Student: Which surface of the cation transport regulator ChaB does this antibody Fv cover?

Tutor: A mostly helical face with many charged side chains, plus neighboring loops and strands. The structures and binding effects we discuss are all computed, with no experimental measurements behind them.

Student: Here is the target: MPYKKTDDLPSAVKDNLPDHAQEIYMAAFNNAWEEYRNPEKRRDDASHEETAHRVAWAAVKNKYEKDEETGNWKKKSE

And here is the starting design: VH: QVQLVQSGSEVKKPGASVTVSCKASGYTFTDYDMHWVRQAPGQGLEWIGWIVPKSGYTNYGQKFEDRVSMTRETSISTAYMELRSLRSDDTAVYYCLTHSNRRHKGLFYWGQGTLVTVSS VL: DIQMTQSPSTLSASVGDRVTITCRASQTVDDFVAWYQQKPGKAPNILIYKASFLHNGVPARFSGGGSGTEFTLTISGLQPDDFATYYCQQDFVQPWTFGQGTKVEIK

A model of the two together, with the target as the first chain:
Amino acid sequence: MPYKKTDDLPSAVKDNLPDHAQEIYMAAFNNAWEEYRNPEKRRDDASHEETAHRVAWAAVKNKYEKDEETGNWKKKSE
Amino acid sequence: QVQLVQSGSEVKKPGASVTVSCKASGYTFTDYDMHWVRQAPGQGLEWIGWIVPKSGYTNYGQKFEDRVSMTRETSISTAYMELRSLRSDDTAVYYCLTHSNRRHKGLFYWGQGTLVTVSS
Amino acid sequence: DIQMTQSPSTLSASVGDRVTITCRASQTVDDFVAWYQQKPGKAPNILIYKASFLHNGVPARFSGGGSGTEFTLTISGLQPDDFATYYCQQDFVQPWTFGQGTKVEIK
């Protein structure tokens, strides 16, 4: 189901990612939710929601990385 | 002290509905998400869904989407789960769980459970 | 849904033993794994969250490790109070999923 506010994101996201990364997650999730409504577009056995979450995390990880020393997420160096 | 106090056990017939309440105390109710999880007798744990108390946003496991409604009344710090069209395999202990996995500030408190028995 | 597979299903041990329970995720859940202890007739109690963080009030003999797809719960110096069923859980993405459980029994 699409999200309307970052405060509605899952705990892994809203409790652990910086604000801009949460916005990326939400936008990518909402877009993927609509795109993968058709199960023929999904790979493997992944559910509609699981597919959208995986796409959203990939979008975040394109720009952000976890600092293994602190556990905080930070923007990647350009 | 964080406490989640659930409503009492229920016995229902197939086709009926049940509502389980979960009253929270010891923390700010709207700061943390509320989840519902069930456990059939002698079985493992199954996630039903969640509600964000501040907004009322909900998401349900696909198995339950057509039969479950989660609501809350923030003025009395209480969450509700309604399960409709009950079947015998809905017999389980139903738990509410307040949750945050924030680093160093995790919050994982469970209600005492509510046994719902569905039998003819 | 992300499958969480626990092993072993049952474990026999003695007081003082070191025991390890393994949980494997069907795909990465980063470090978003929680471990619970449950005794008969009681709600689960949190032990570990974020793979390795000890929840407040949990004895130091409990520890967690792993990331990605492989996770462990270790009890160093098993006590009588530790005979219970243990569950892992991913809280990375919804729907949440739990392992099947590991019953730790007295030998």

Numbering is sequential along each chain, with binder residues marked heavy or light. What happens with heavy V52I and light F32Q?

Tutor: The pair is predicted to diminish binding sharply. In CDR-H2, heavy Val52 only grazes target Asp7, Asp8 and Lys14, while light Phe32 in CDR-L1 rests against target Ala12 and Asn16. No reliable pose emerges, so new contacts are unknown, but losing the aromatic ring may cost packing.

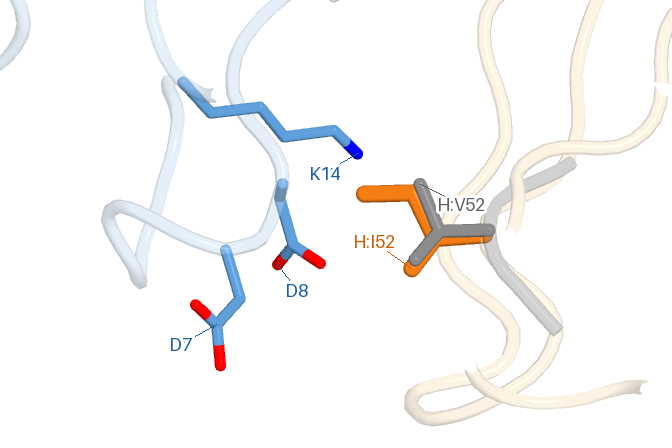
Heavy V52I overlaid on the earlier pose near target Asp7, Asp8 and Lys14, with the old side chain gray, the new one orange and target residues blue. Throughout, dashed lines are the polar contacts of just the one model drawn; the discussion ignores those that don't recur across predictions.

Student: How about heavy D33G and N59D?

Tutor: This variant is a far poorer predicted binder, with no dependable pose. Glycine cannot keep the salt bridge from heavy Asp33 in CDR-H1 to target Lys14. Heavy Asn59 in CDR-H2 hydrogen-bonds to target Glu49, which would probably repel an aspartate.

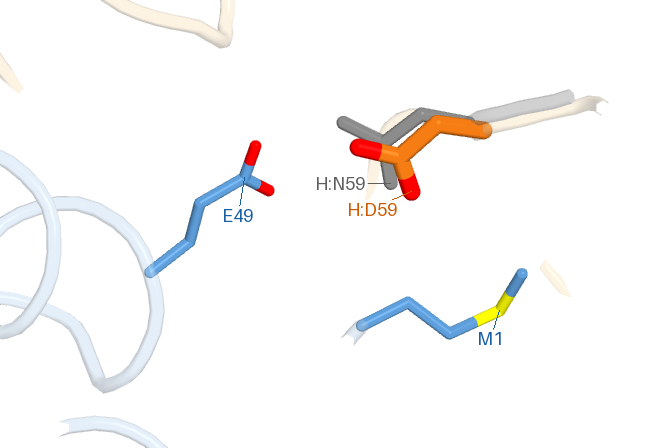
Heavy N59D overlaid on the earlier pose beside target Met1 and Glu49.

Student: And heavy R102N and R103N with light D31Q?

Tutor: They underperform badly in silico, leaving the pose uncertain. In CDR-H3, heavy Arg102 pairs with target Asp15, and heavy Arg103 bonds to the backbone of target Thr70. Light Asp31 in CDR-L1 pairs with target Lys66. Neutral amides would forfeit both salt bridges.

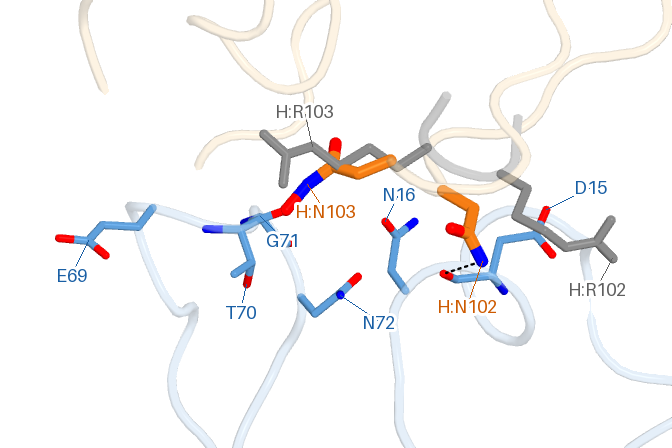
Heavy R102N and R103N near target Asp15, Thr70 and Gly71.

Student: What about heavy V52N and R103N with light V93Y?

Tutor: That combination is predicted to bind more tightly and becomes the best design so far. Where valine made little contact, heavy Asn52 hydrogen-bonds to target Asp8 and the Asp7 backbone. Heavy Asn103 keeps the bond to target Thr70 and adds bonds to Asn72 and the Gly71 backbone. In CDR-L3, light Tyr93 extends valine's packing on target His53 to Glu50.

Heavy Tyr57 loses its bond to the target Met1 backbone, but the gains seem to outweigh that. No single mutation can take the credit.

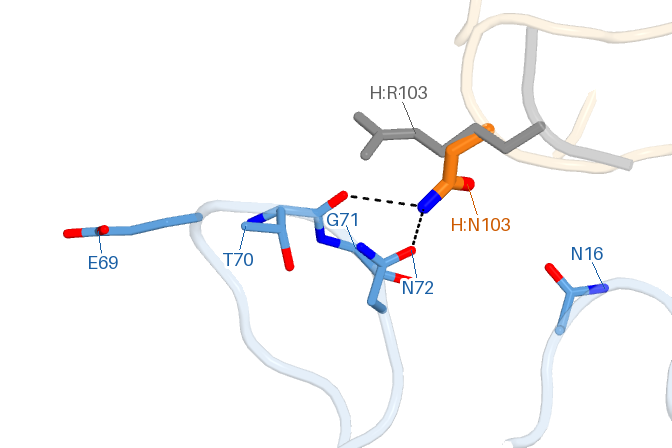
Heavy R103N beside target Thr70, Gly71 and Asn72.

Student: From there, what do heavy N52V, light D91N and light Y93V do?

Tutor: The result is expected to be a much weaker binder, with no clear pose. The valines undo the new hydrogen bonds at heavy 52 and the wider packing at light 93. Light Asp91 in CDR-L3 only brushes target Ala12, though its mutation could matter too.

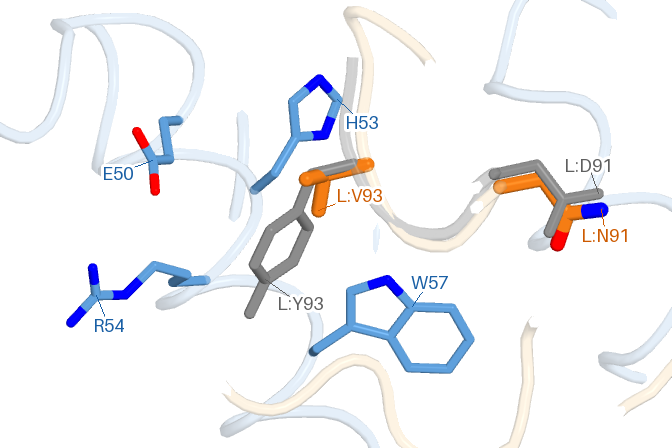
Light Y93V and D91N near target Glu50, His53, Arg54 and Trp57.

Student: Suppose we take heavy S100Y with light K50S and D91I?

Tutor: These are predicted to diminish binding greatly, and the pose is unresolved. Heavy Ser100 in CDR-H3 hydrogen-bonds to target Asp15, and light Lys50 in CDR-L2 to target Asn16. Tyrosine may be too bulky and serine too short, while isoleucine removes a charge near target Ala12.

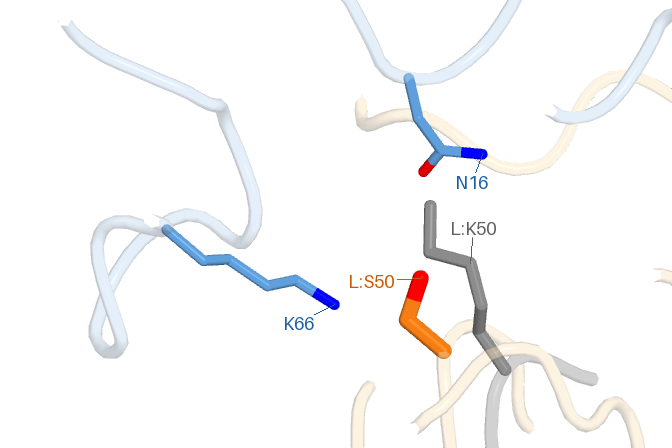
Light K50S near target Asn16 and Lys66.

Student: How do heavy N101T, light F92D and light Y93F fare?

Tutor: The variant is predicted to bind far more weakly, without a trustworthy pose. Heavy Asn101 in CDR-H3 bonds to target Asn16, which threonine may not reach. Light Phe92 in CDR-L3 lies against target Trp57, a poor partner for aspartate. Light 93 loses only its hydroxyl.

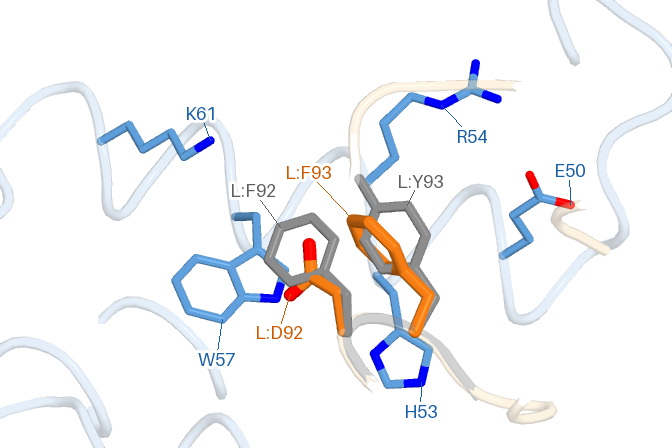
Light Y93F and F92D overlaid on the earlier pose near target His53 and Trp57.

Student: What of heavy N59H and S100T with light F92P?

Tutor: In silico they underperform severely, and no pose is convincing. The heavy mutations alter the hydrogen-bond partners of target Glu49 and Asp15. Proline gives up the ring against target Trp57 and might distort the loop.

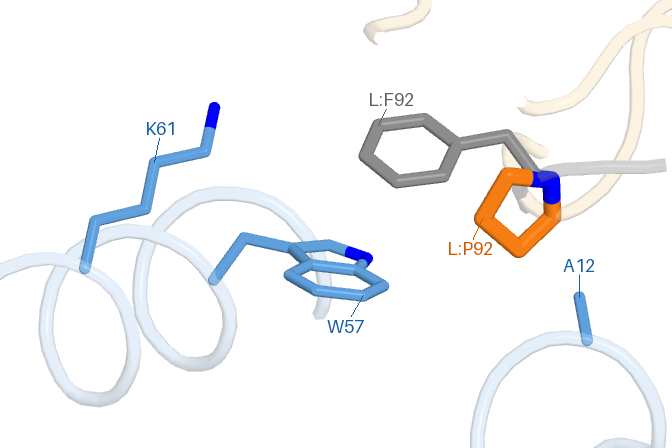
Light F92P near target Ala12, Trp57 and Lys61.

Student: And heavy Y57D with N103W?

Tutor: That is a much poorer predicted binder, its placement uncertain. Heavy Tyr57 in CDR-H2 leans on target Tyr3 and Asp8, so aspartate could trade packing for repulsion. Tryptophan probably cannot reproduce the bonds from heavy Asn103 to target Thr70, Gly71 and Asn72.

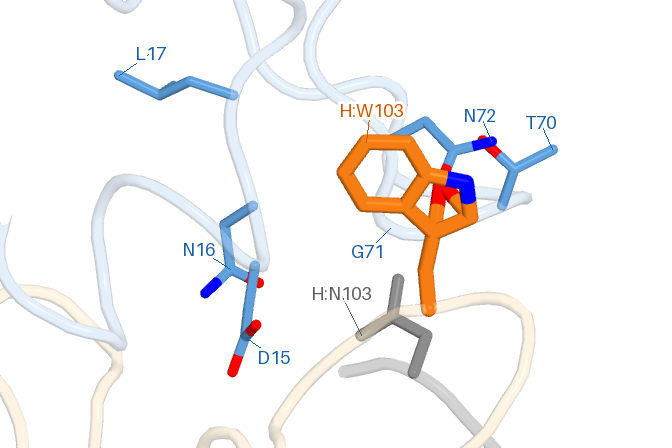
Heavy N103W beside target Thr70, Gly71 and Asn72.

Student: What happens with light D30Y and F92Y?

Tutor: The pair is expected to make a far weaker binder. In CDR-L1, light Tyr30 packs against target Trp57 and Lys61, replacing aspartate's salt bridge to Lys61. Light Tyr92 keeps the packing on Trp57 and adds a hydrogen bond. Heavy Asp33 and His35 also gain bonds to target Ser11, and light Lys50 meets target Gly71. The lost salt bridge may matter, but the contacts alone don't explain so large a drop.

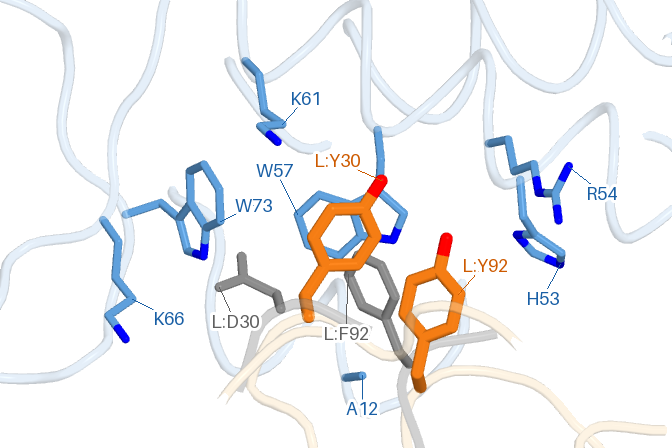
Light F92Y and D30Y near target Trp57 and Lys61.

Student: How about heavy Y57F and light Y93I?

Tutor: Together they are predicted to diminish binding steeply, with no reliable pose. Heavy 57 keeps a ring for target Tyr3 and Asp8 but loses its hydroxyl. Isoleucine at light 93 may cover target Glu50 and His53 less well than tyrosine.

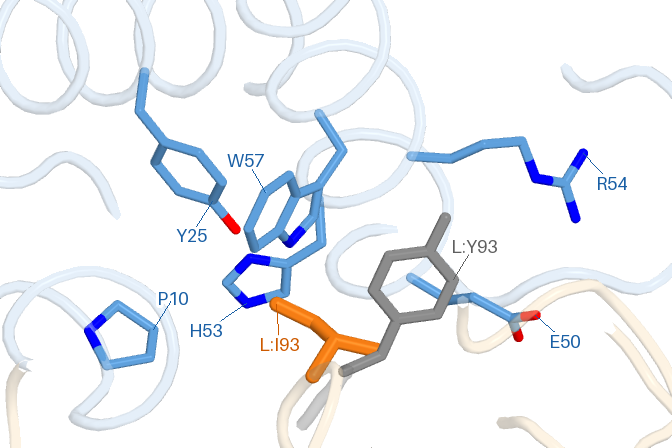
Light Y93I overlaid on the earlier pose near target Glu50, His53 and Trp57.

Student: What do heavy S55Y, heavy H99D and light K50A do?

Tutor: This variant is predicted to bind much more weakly, and its pose is doubtful. Tyrosine may crowd the spot where heavy Ser55 in CDR-H2 bonds to target Asp8. Heavy His99 in CDR-H3 lightly touches target Ser11 and Asp15, so aspartate risks repulsion. Alanine cannot keep lysine's bond to target Asn16.

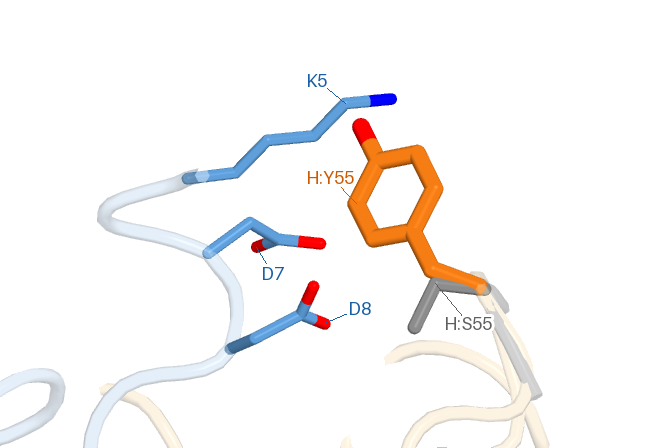
Heavy S55Y overlaid on the earlier pose near target Lys5, Asp7 and Asp8.

Student: And heavy D33S, N59R and S100R?

Tutor: The trio underperforms by a wide margin in silico, yielding no clear pose. Serine forfeits the salt bridge to target Lys14. The arginines suit target Glu49 and Asp15 in charge, but may be too long where asparagine and serine already reach.

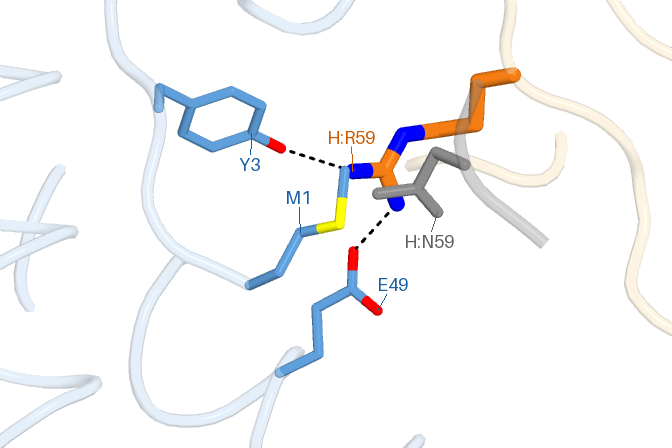
Heavy N59R near target Met1, Tyr3 and Glu49.

Student: What about heavy Y57L with R102L?

Tutor: The result is a far poorer predicted binder, with no settled pose. Leucine lacks the flat ring lying against target Tyr3 and Asp8, and the positive charge that heavy Arg102 holds against target Asp15.

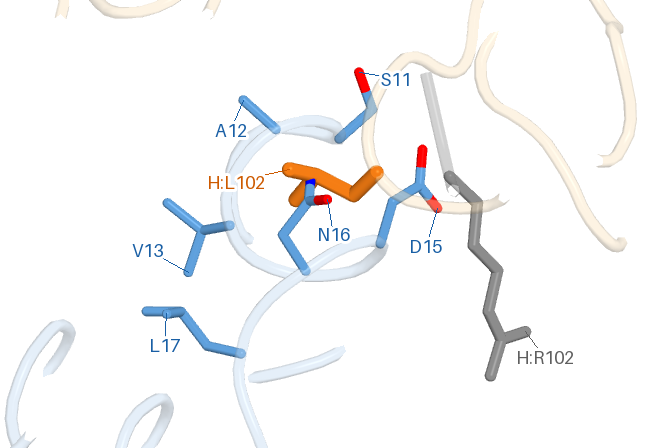
Heavy R102L overlaid on the earlier pose near target Ser11, Asp15 and Asn16.

Student: How do heavy D33L and light Q94N fare?

Tutor: They are expected to give a much weaker binder, of uncertain pose. Leucine removes the acidic partner of target Lys14. Light Gln94 in CDR-L3 only skims target Tyr3, Pro10, Glu49 and His53, and asparagine would have even less reach.

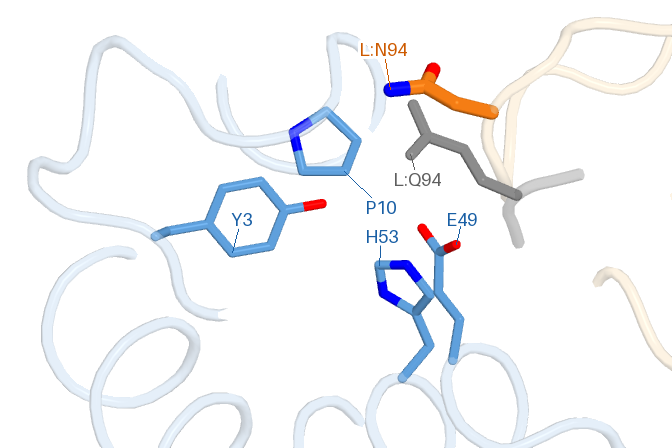
Light Q94N near target Tyr3, Pro10, Glu49 and His53.

Student: And heavy S55R with light K50Y?

Tutor: These are predicted to diminish binding substantially, with no dependable pose. Arginine replaces the compact partner of target Asp8, and a rigid ring replaces the flexible lysine reaching target Asn16. Both hydrogen bonds may depend on the original shapes.

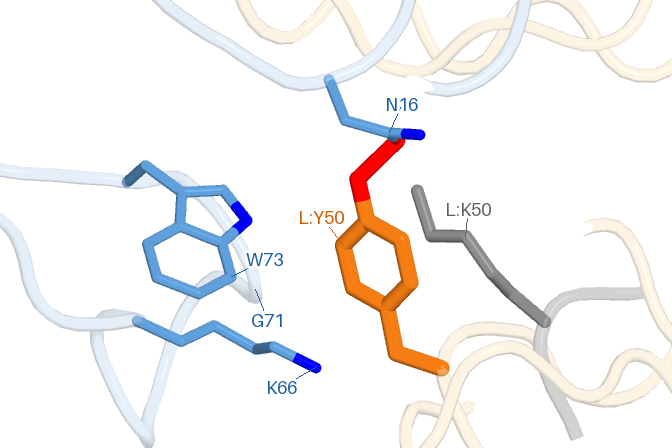
Light K50Y near target Asn16, Lys66, Gly71 and Trp73.

Student: What happens with light F92M and Q94H?

Tutor: This pair is predicted to boost binding and is carried forward. Light Met92 packs against target Trp57 as phenylalanine did, so an aromatic ring seems unnecessary there. Light His94 rests on target Pro10, which glutamine hardly touched. Fuller packing is a plausible reason, though the two contributions cannot be separated.

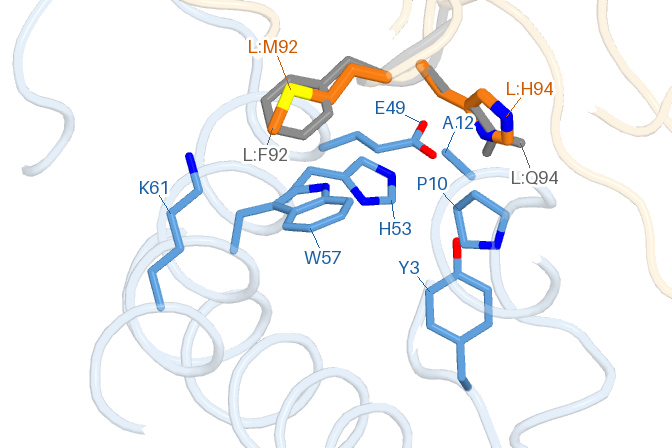
Light Q94H and F92M near target Pro10, His53 and Trp57.

Student: Which design is best overall?

Tutor: That one, carrying heavy V52N and R103N and light F92M, V93Y and Q94H. It is predicted to bind far more tightly than the start, with moderate confidence in the interface.

Its sequence is: VH: QVQLVQSGSEVKKPGASVTVSCKASGYTFTDYDMHWVRQAPGQGLEWIGWINPKSGYTNYGQKFEDRVSMTRETSISTAYMELRSLRSDDTAVYYCLTHSNRNHKGLFYWGQGTLVTVSS VL: DIQMTQSPSTLSASVGDRVTITCRASQTVDDFVAWYQQKPGKAPNILIYKASFLHNGVPARFSGGGSGTEFTLTISGLQPDDFATYYCQQDMYHPWTFGQGTKVEIK

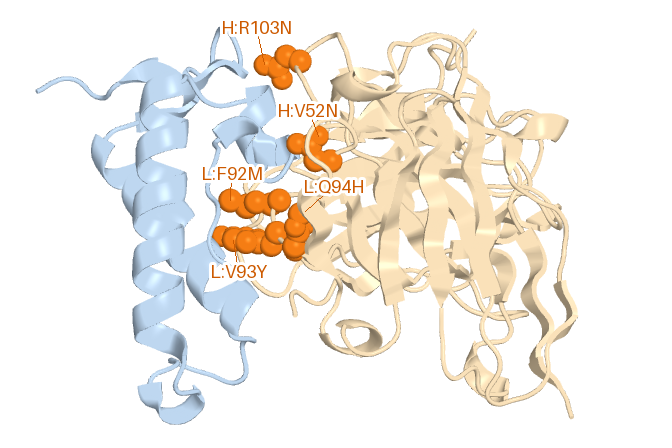
The final complex, with the target pale blue, the binder pale orange and side chains that differ from the start as orange spheres.

Student: So what does this target want from a binder?

Tutor: The predictions favor matched charges: aspartates at heavy 33, light 30 and light 31 for target Lys14, Lys61 and Lys66, and heavy Arg102 for target Asp15.

They favor compact hydrogen-bonding side chains: heavy Asn52 and Ser55 for target Asp8, heavy Asn59 for Glu49, heavy Ser100 for Asp15, heavy Asn101 for Asn16, and heavy Asn103 for the Gly71 backbone. Light Lys50 reaches target Asn16 too.

Packing comes from heavy Trp50 and Tyr57 around target Asp8, light Phe32, Met92 and Tyr93 around target Trp57, and light His94 on target Pro10.

They argue against removing salt bridges, enlarging the small polar residues, or placing acids beside target acids. Since every variant changes several positions, these preferences remain inferences about any one residue.